# Nanobody variants against a bacterial aminotransferase class I/class II protein

The target is a bacterial aminotransferase class I/class II domain-containing protein, possibly a single domain of it.

Target sequence: MEDYVKEVMEKSKPKLEEFLKTKQISFYPSSANFLMLKIQNPDNIIESLKSKGILVRPKKDSNGKDAVRISIGTLKDTERFIGAFSEILDKGI

Starting nanobody: QLQLVESGGGLVQAGGSMRLSCAASRNISKMWVGWHRQAPGKQRELVAKILSGITLYADSVKGRFTISRDNTKNTVYLQMNSLKVEDTAVYYCAAYDSKRDATYWGQGTQVTVSS

The two are predicted to dock like this:
Amino acid sequence: MEDYVKEVMEKSKPKLEEFLKTKQISFYPSSANFLMLKIQNPDNIIESLKSKGILVRPKKDSNGKDAVRISIGTLKDTERFIGAFSEILDKGI
Amino acid sequence: QLQLVESGGGLVQAGGSMRLSCAASRNISKMWVGWHRQAPGKQRELVAKILSGITLYADSVKGRFTISRDNTKNTVYLQMNSLKVEDTAVYYCAAYDSKRDATYWGQGTQVTVSS
């Protein structure tokens, strides 16, 4: 239990945050095991992630703006999310 | 077919600002849309792109250029501030339809930054 929490908070979360900063994706500060990404009209992103086996949830922030909630789990799951999201972000133009 | 038409280019002095527009002939809200540029003798390079609310910028323009979209008008904008001579290029609007794996290009608009 403590090892899992340490993995999430000390490895998975910092890795996810660094990836998002590198890809210029804003997110709300969080001390929890999730991040709220600032993505407007996110249905396309959610559908694309789902086609790669990644489920994320649409949310609204306290001002009614769109966001996407990403749960943070094991490092392996975080690396899978990063891989899938990188493919979506780098494909196309 | 999707048609993209750029406008807003022209001559501007270094340090100045300019806004480019790209009008699409139909809905582009689900596509990557963005701007590339090509200076004389150089390869075409990505400047900025947007999908939903995700924006990405080339390092050379980060902090100076802003991409935005108005889905009710099927239009994408590039606000260019603090322009430099090296920003001189033909700017192309592009859209990528992932369902069709197809990329559509506009014909380009010239931006010339004079010192």

Every structure and every effect on binding here is a computational prediction, not a measurement.

## CDR2 and CDR1 at target Asn44, Ile45 and Gln24

Step 1 is L51F, in CDR2 (numbering is sequential along each chain). The variant is predicted to be a better binder than the starting design. Leu51 rests against target Ile45, while Phe51 covers both Ile45 and its helical neighbor Asn44. Binder Ser52 also gains contact with target Ile45, though binder Trp32 loses target Ile93. The broader aromatic side chain probably buries more of this helix face. L51F is carried forward, and this variant becomes the parent for further edits.

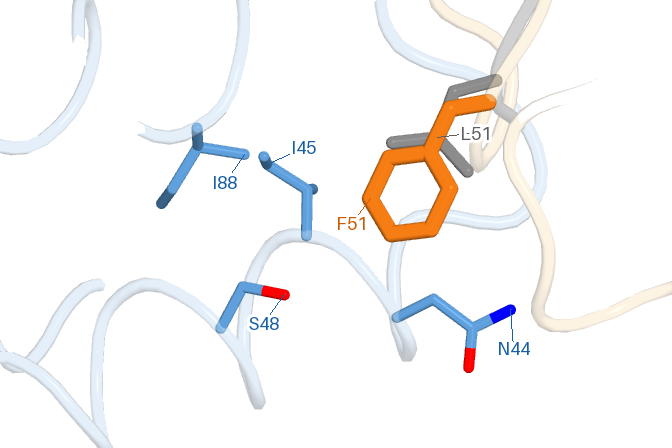
L51F beside target Asn44, Ile45, Ser48 and Ile88, with the old side chain in gray, the new one in orange and target residues in blue. Throughout, dashed lines are the polar contacts of just the one model drawn; the text goes by what most predictions agree on, which may be fewer bonds.

Step 2 is S29N, in CDR1, and predicted binding holds steady. Serine and asparagine both hydrogen-bond to target Asn44 through their backbone, which may be why the side chain swap matters little. The parent keeps Ser29.

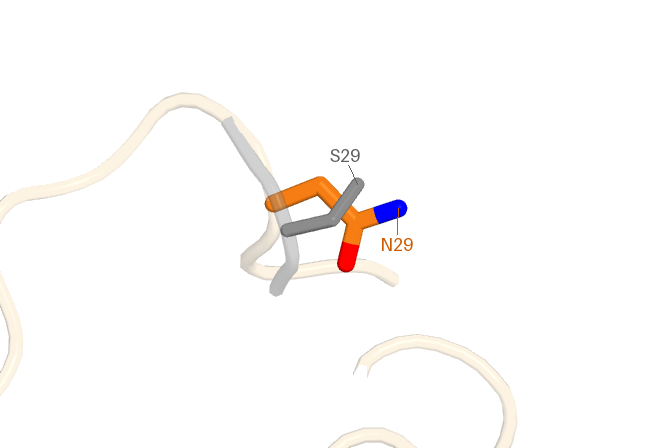
S29N, with no target residue close enough to be drawn.

Step 3 is S52N, in CDR2. Its computed effect on binding is strongly unfavorable. Ser52 hydrogen-bonds to the backbone of target Asn41, Asn44 and Ile45, where a loop turns into a helix. Asn52 lies against Asn41 and Ile45 but bonds only to Asn41. Binder Ser29 also loses its bond to target Asn44, and binder Ile54 its contact with target Phe85. A short hydroxyl side chain seems to fit the start of this helix in a way the longer amide cannot. Ser52 stays.

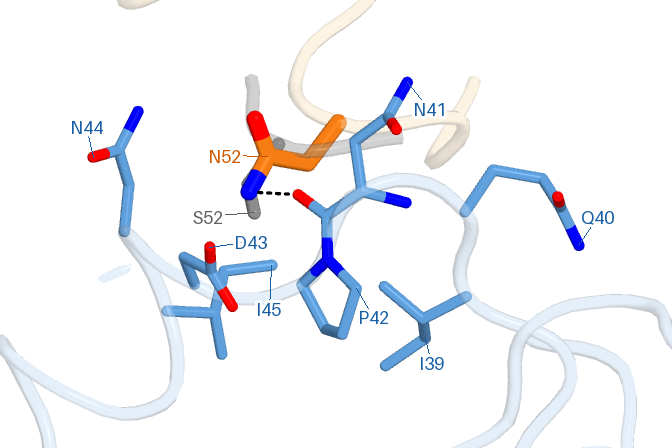
S52N with the target stretch from Ile39 to Ile45.

Step 4, Y57L in CDR2, makes predicted binding no different. Leu57 keeps the backbone hydrogen bond that Tyr57 makes to target Gln24, so that bond does not appear to need the ring. Binder Ser52 loses its close fit against target Ile45 at no evident cost. The edit is not kept.

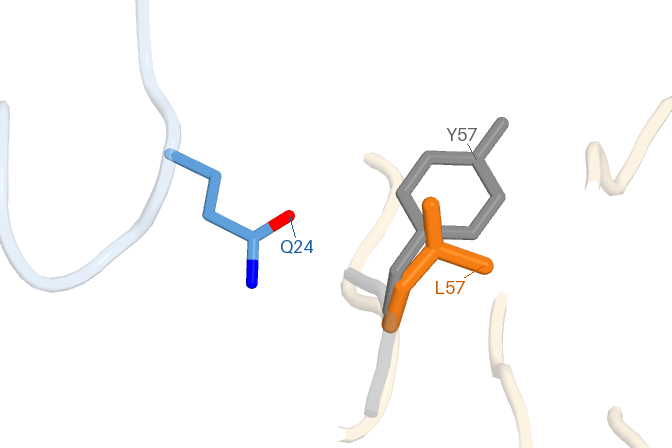
Y57L next to target Gln24.

## The target's C-terminus and the hydrophobic patch beside it

Step 5 is T103N, in CDR3. In the model, this variant looks like a better binder than the parent. Thr103 only grazes Ile93, the last residue of the target chain. Asn103 settles against target Gly92 and Ile93 and hydrogen-bonds to the Ile93 backbone. Binder Trp32 and Tyr96 now touch Ile93 as well, and binder Lys49 gains a bond to its backbone. The amide plausibly holds the tail where these neighbors can close around it. T103N joins L51F in the parent.

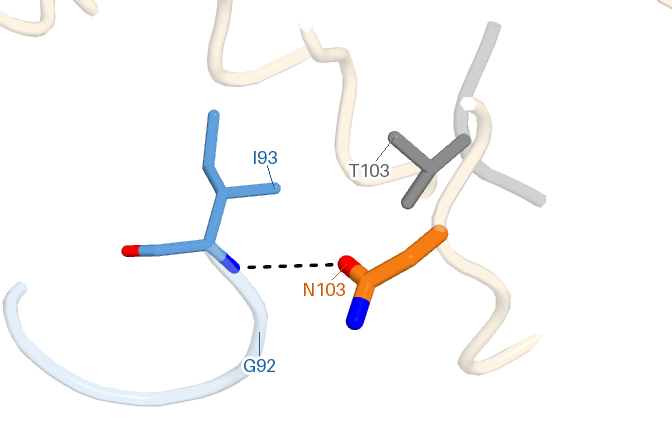
T103N with target Gly92 and Ile93.

Step 6 is K49D, in CDR2, and predicted binding is much lower. Lys49 lies against target Ile93 and hydrogen-bonds to the backbone of target Leu89 and Ile93. With Asp49 the complex cannot be modelled reliably, so there are no new contacts to interpret. A likely cause is that a short, negative side chain can neither reach the backbone oxygens nor donate hydrogen bonds to them. Lys49 is retained.

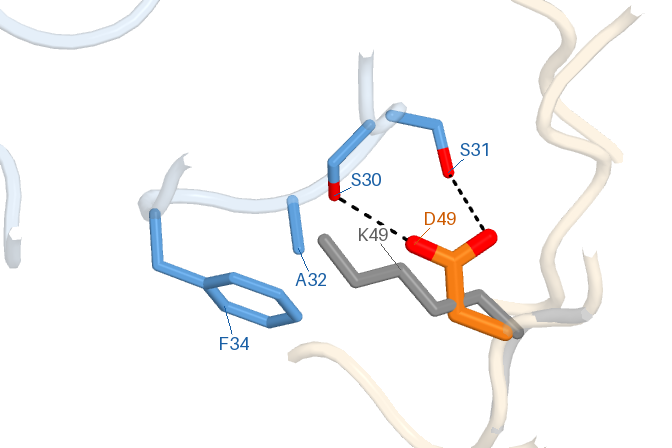
K49D, with the old binder laid onto the new pose and target Ser30, Ser31, Ala32 and Phe34 drawn.

Step 7 is I54M, also in CDR2. The expected effect on binding is unfavorable. Ile54 sits in a hydrophobic patch formed by target Ile25, Ile39, Ile45, Phe85 and Leu89. Met54 touches the same residues, while binder Lys49 no longer leans on target Ile93. These contacts explain little, but the branched, stiffer isoleucine may fill the patch at less cost than flexible methionine. Ile54 stays.

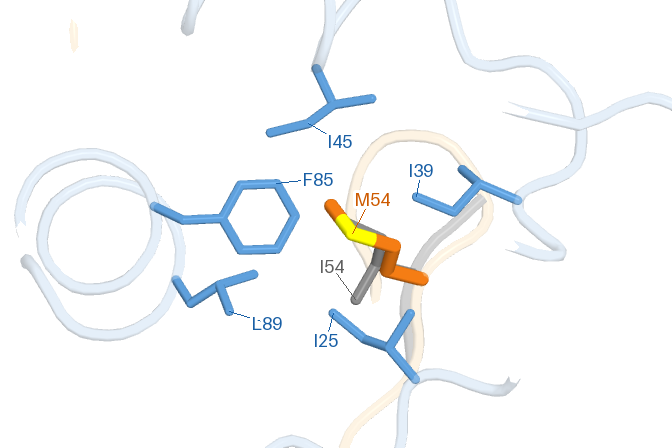
I54M among target Ile25, Ile39, Ile45, Phe85 and Leu89.

Step 8, A95F in CDR3, makes modelled binding weaker. Alanine and phenylalanine both only brush target Ile93, so the ring adds no real contact and the interface does not account for the drop. The extra bulk may disturb the nanobody's own packing. The parent keeps Ala95.

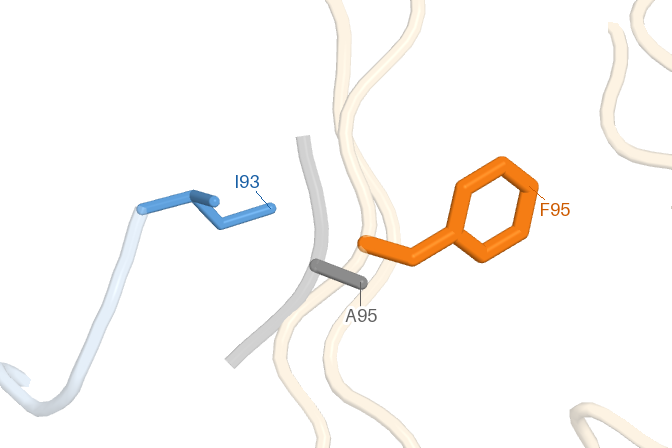
A95F near target Ile93.

Step 9 is W32T, in CDR1. The variant is predicted to bind better than the parent. Trp32 lies across target Ile88, Leu89 and Ile93 and hydrogen-bonds to the Ile88 backbone, whereas Thr32 touches only Ile93. Elsewhere, binder Lys30 gains contact with target Asn44, and binder Trp105 comes to rest on target Ile93 as binder Lys49 eases off it.

The losses at position 32 do not themselves explain an improvement. One reading is that removing the large indole lets the surrounding surfaces seat more comfortably. W32T is carried forward with L51F and T103N.

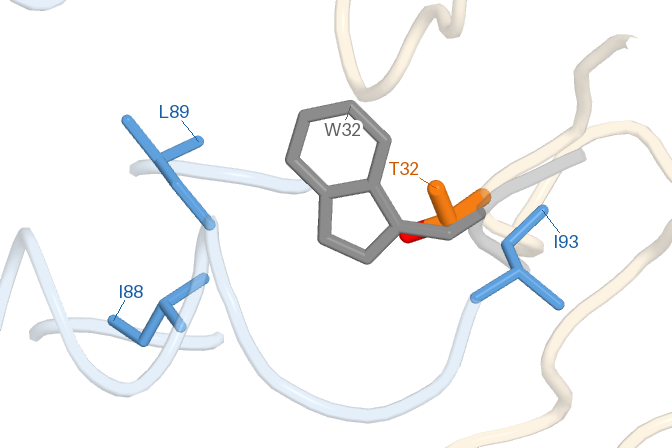
W32T with target Ile88, Leu89 and Ile93.

## Target Gln24 and the Asn44 helix

Step 10 is Y57Q, in CDR2, and computed binding is far lower. Gln57 keeps the backbone hydrogen bond to target Gln24, and the changes appear elsewhere. Binder Ser29 and Ser52 lose their bonds to target Asn44, binder Lys30 trades its packing against Asn44 for a backbone hydrogen bond, and the Ser52 backbone pairs with that of target Gln40. This shifted grip on the helix may underlie the loss, though it is unclear why glutamine would cause it when leucine, in an earlier parent, is tolerated. Tyr57 stays.

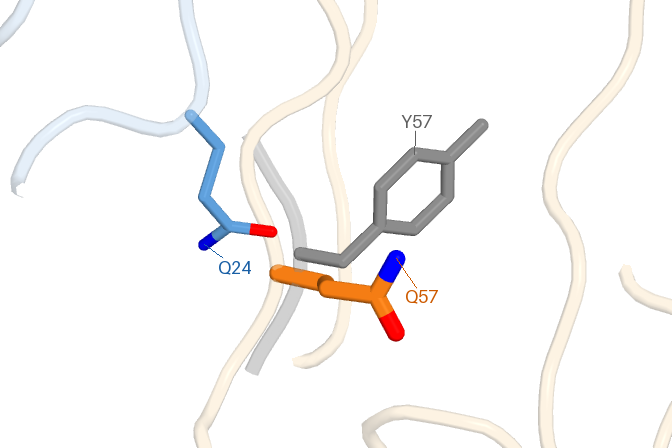
Y57Q next to target Gln24.

Step 11 is K30F, in CDR1. Its predicted effect on binding is essentially null. Lys30 rests against target Asn44, while Phe30 hardly reaches it, which suggests that this contact contributes little. The parent is unchanged.

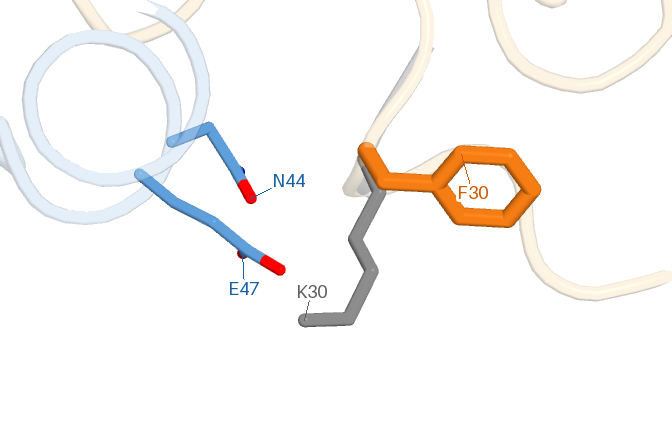
K30F with target Asn44 and Glu47.

Step 12, F51H in CDR2, makes predicted binding much weaker. In this parent Phe51 spans target Asn44, Ile45 and Ile88, but His51 reaches only Ile45. Next door, binder Ser52 loses its packing against Asn44 and its bonds to the Asn44 and Ile45 backbone. With leucine also ranking below phenylalanine, the site appears to favor a side chain that is both broad and nonpolar, which the smaller, polar imidazole is not. Phe51 is retained.

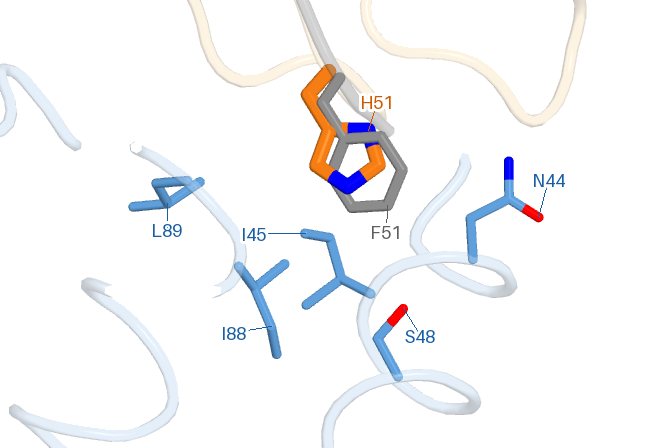
F51H among target Asn44, Ile45, Ser48, Ile88 and Leu89.

Step 13 is Y57T, in CDR2. As modelled, the variant looks like neither a better nor a worse binder than the parent. Thr57 preserves the backbone bond to target Gln24, so a small polar residue can apparently stand in for tyrosine, and polarity alone does not explain the glutamine result. The edit is not kept.

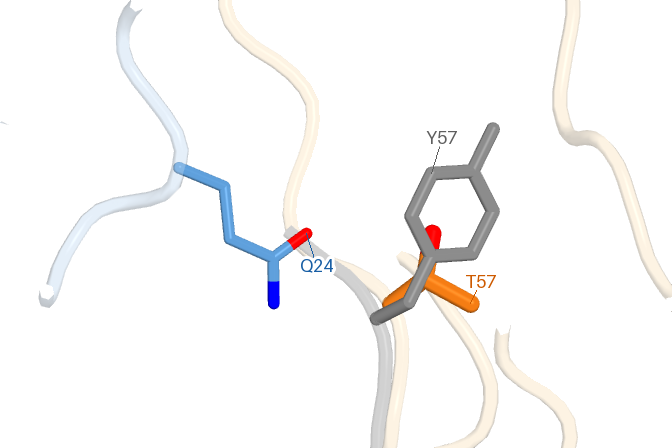
Y57T beside target Gln24.

## The target's loops at Ile93, Lys91 and Gln24

Step 14 is G34S, in CDR1, and expected binding is lower. Neither Gly34 nor Ser34 does more than skim target Ile93, but with serine, binder Thr32 and His36 lose contact with that residue. Binder Ser52 also loses its bond to target Asn44, while binder Gly53 gains a backbone pairing with target Gln40. Glycine may leave room for the target's tail that even a small side chain intrudes on. Gly34 stays.

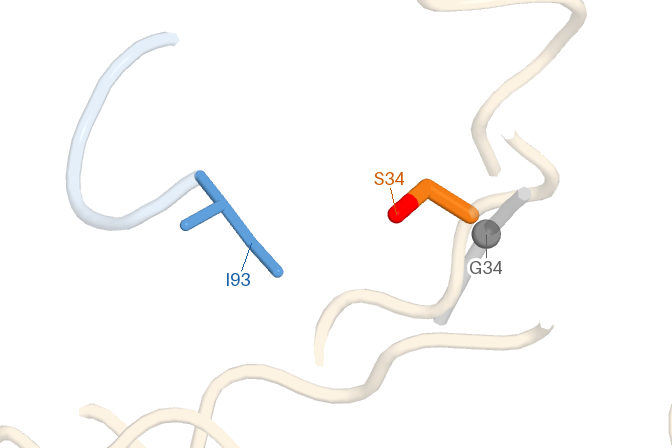
G34S near target Ile93.

Step 15 is D101K, in CDR3. The computed effect on binding is unfavorable. Asp101 forms a salt bridge with target Lys91, whereas Lys101 finds no lasting partner on the target. Binder His36 also loses target Ile93. The charge reversal probably replaces an attraction with repulsion between lysines. The parent keeps Asp101.

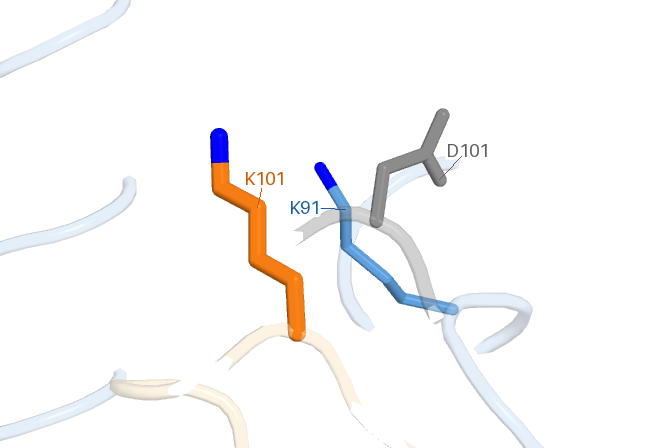
D101K with target Lys91.

Step 16, Y57H in CDR2, leaves predicted binding about the same. His57 makes the same backbone hydrogen bond to target Gln24 as tyrosine, consistent with a contact that belongs to the main chain. The parent keeps Tyr57.

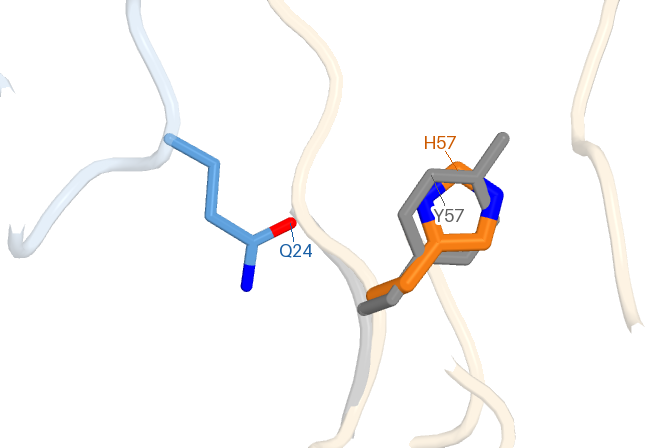
Y57H alongside target Gln24.

## The whole interface

The best-ranked design carries W32T, L51F and T103N. It is predicted to bind far better than the starting nanobody, and its interface is modelled with confidence.

Final nanobody: QLQLVESGGGLVQAGGSMRLSCAASRNISKMTVGWHRQAPGKQRELVAKIFSGITLYADSVKGRFTISRDNTKNTVYLQMNSLKVEDTAVYYCAAYDSKRDANYWGQGTQVTVSS

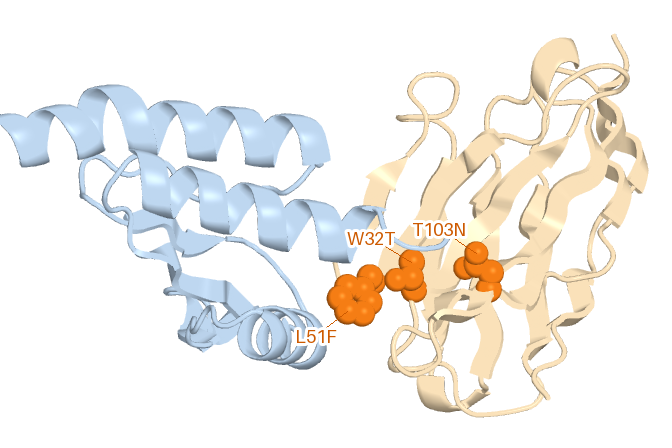
The final complex, with the target in pale blue, the binder in pale orange and the side chains changed by W32T, L51F and T103N as orange spheres.

The predictions favor a binder that holds both the target's Asn44 helix and its C-terminal tail. On the helix side, CDR2 carries the interface. Binder position 51 does best with a broad, nonpolar phenylalanine over target Ile45 and Ile88, and position 52 with a small serine bonded to the backbone where the helix begins. Position 54 favors branched isoleucine in the hydrophobic patch.

At the tail, the predictions favor hydrogen-bond donors that reach the target backbone, namely binder Lys49 and Asn103, together with an acidic Asp101 opposite target Lys91. Binder His36, Ala94, Tyr96 and Trp105 surround target Ile93, while nearby positions do better with small residues: Thr32, Gly34 and Ala95.

The edits with the largest predicted cost, and so the ones most worth avoiding, are an aspartate at binder position 49, histidine at 51, asparagine at 52 and glutamine at 57. Methionine at 54, added bulk at 34 or 95, and a positive charge at 101 are also disfavored. Positions 29 and 30 tolerate the replacements tried, and position 57 accepts leucine, threonine or histidine, though none of these improves predicted binding.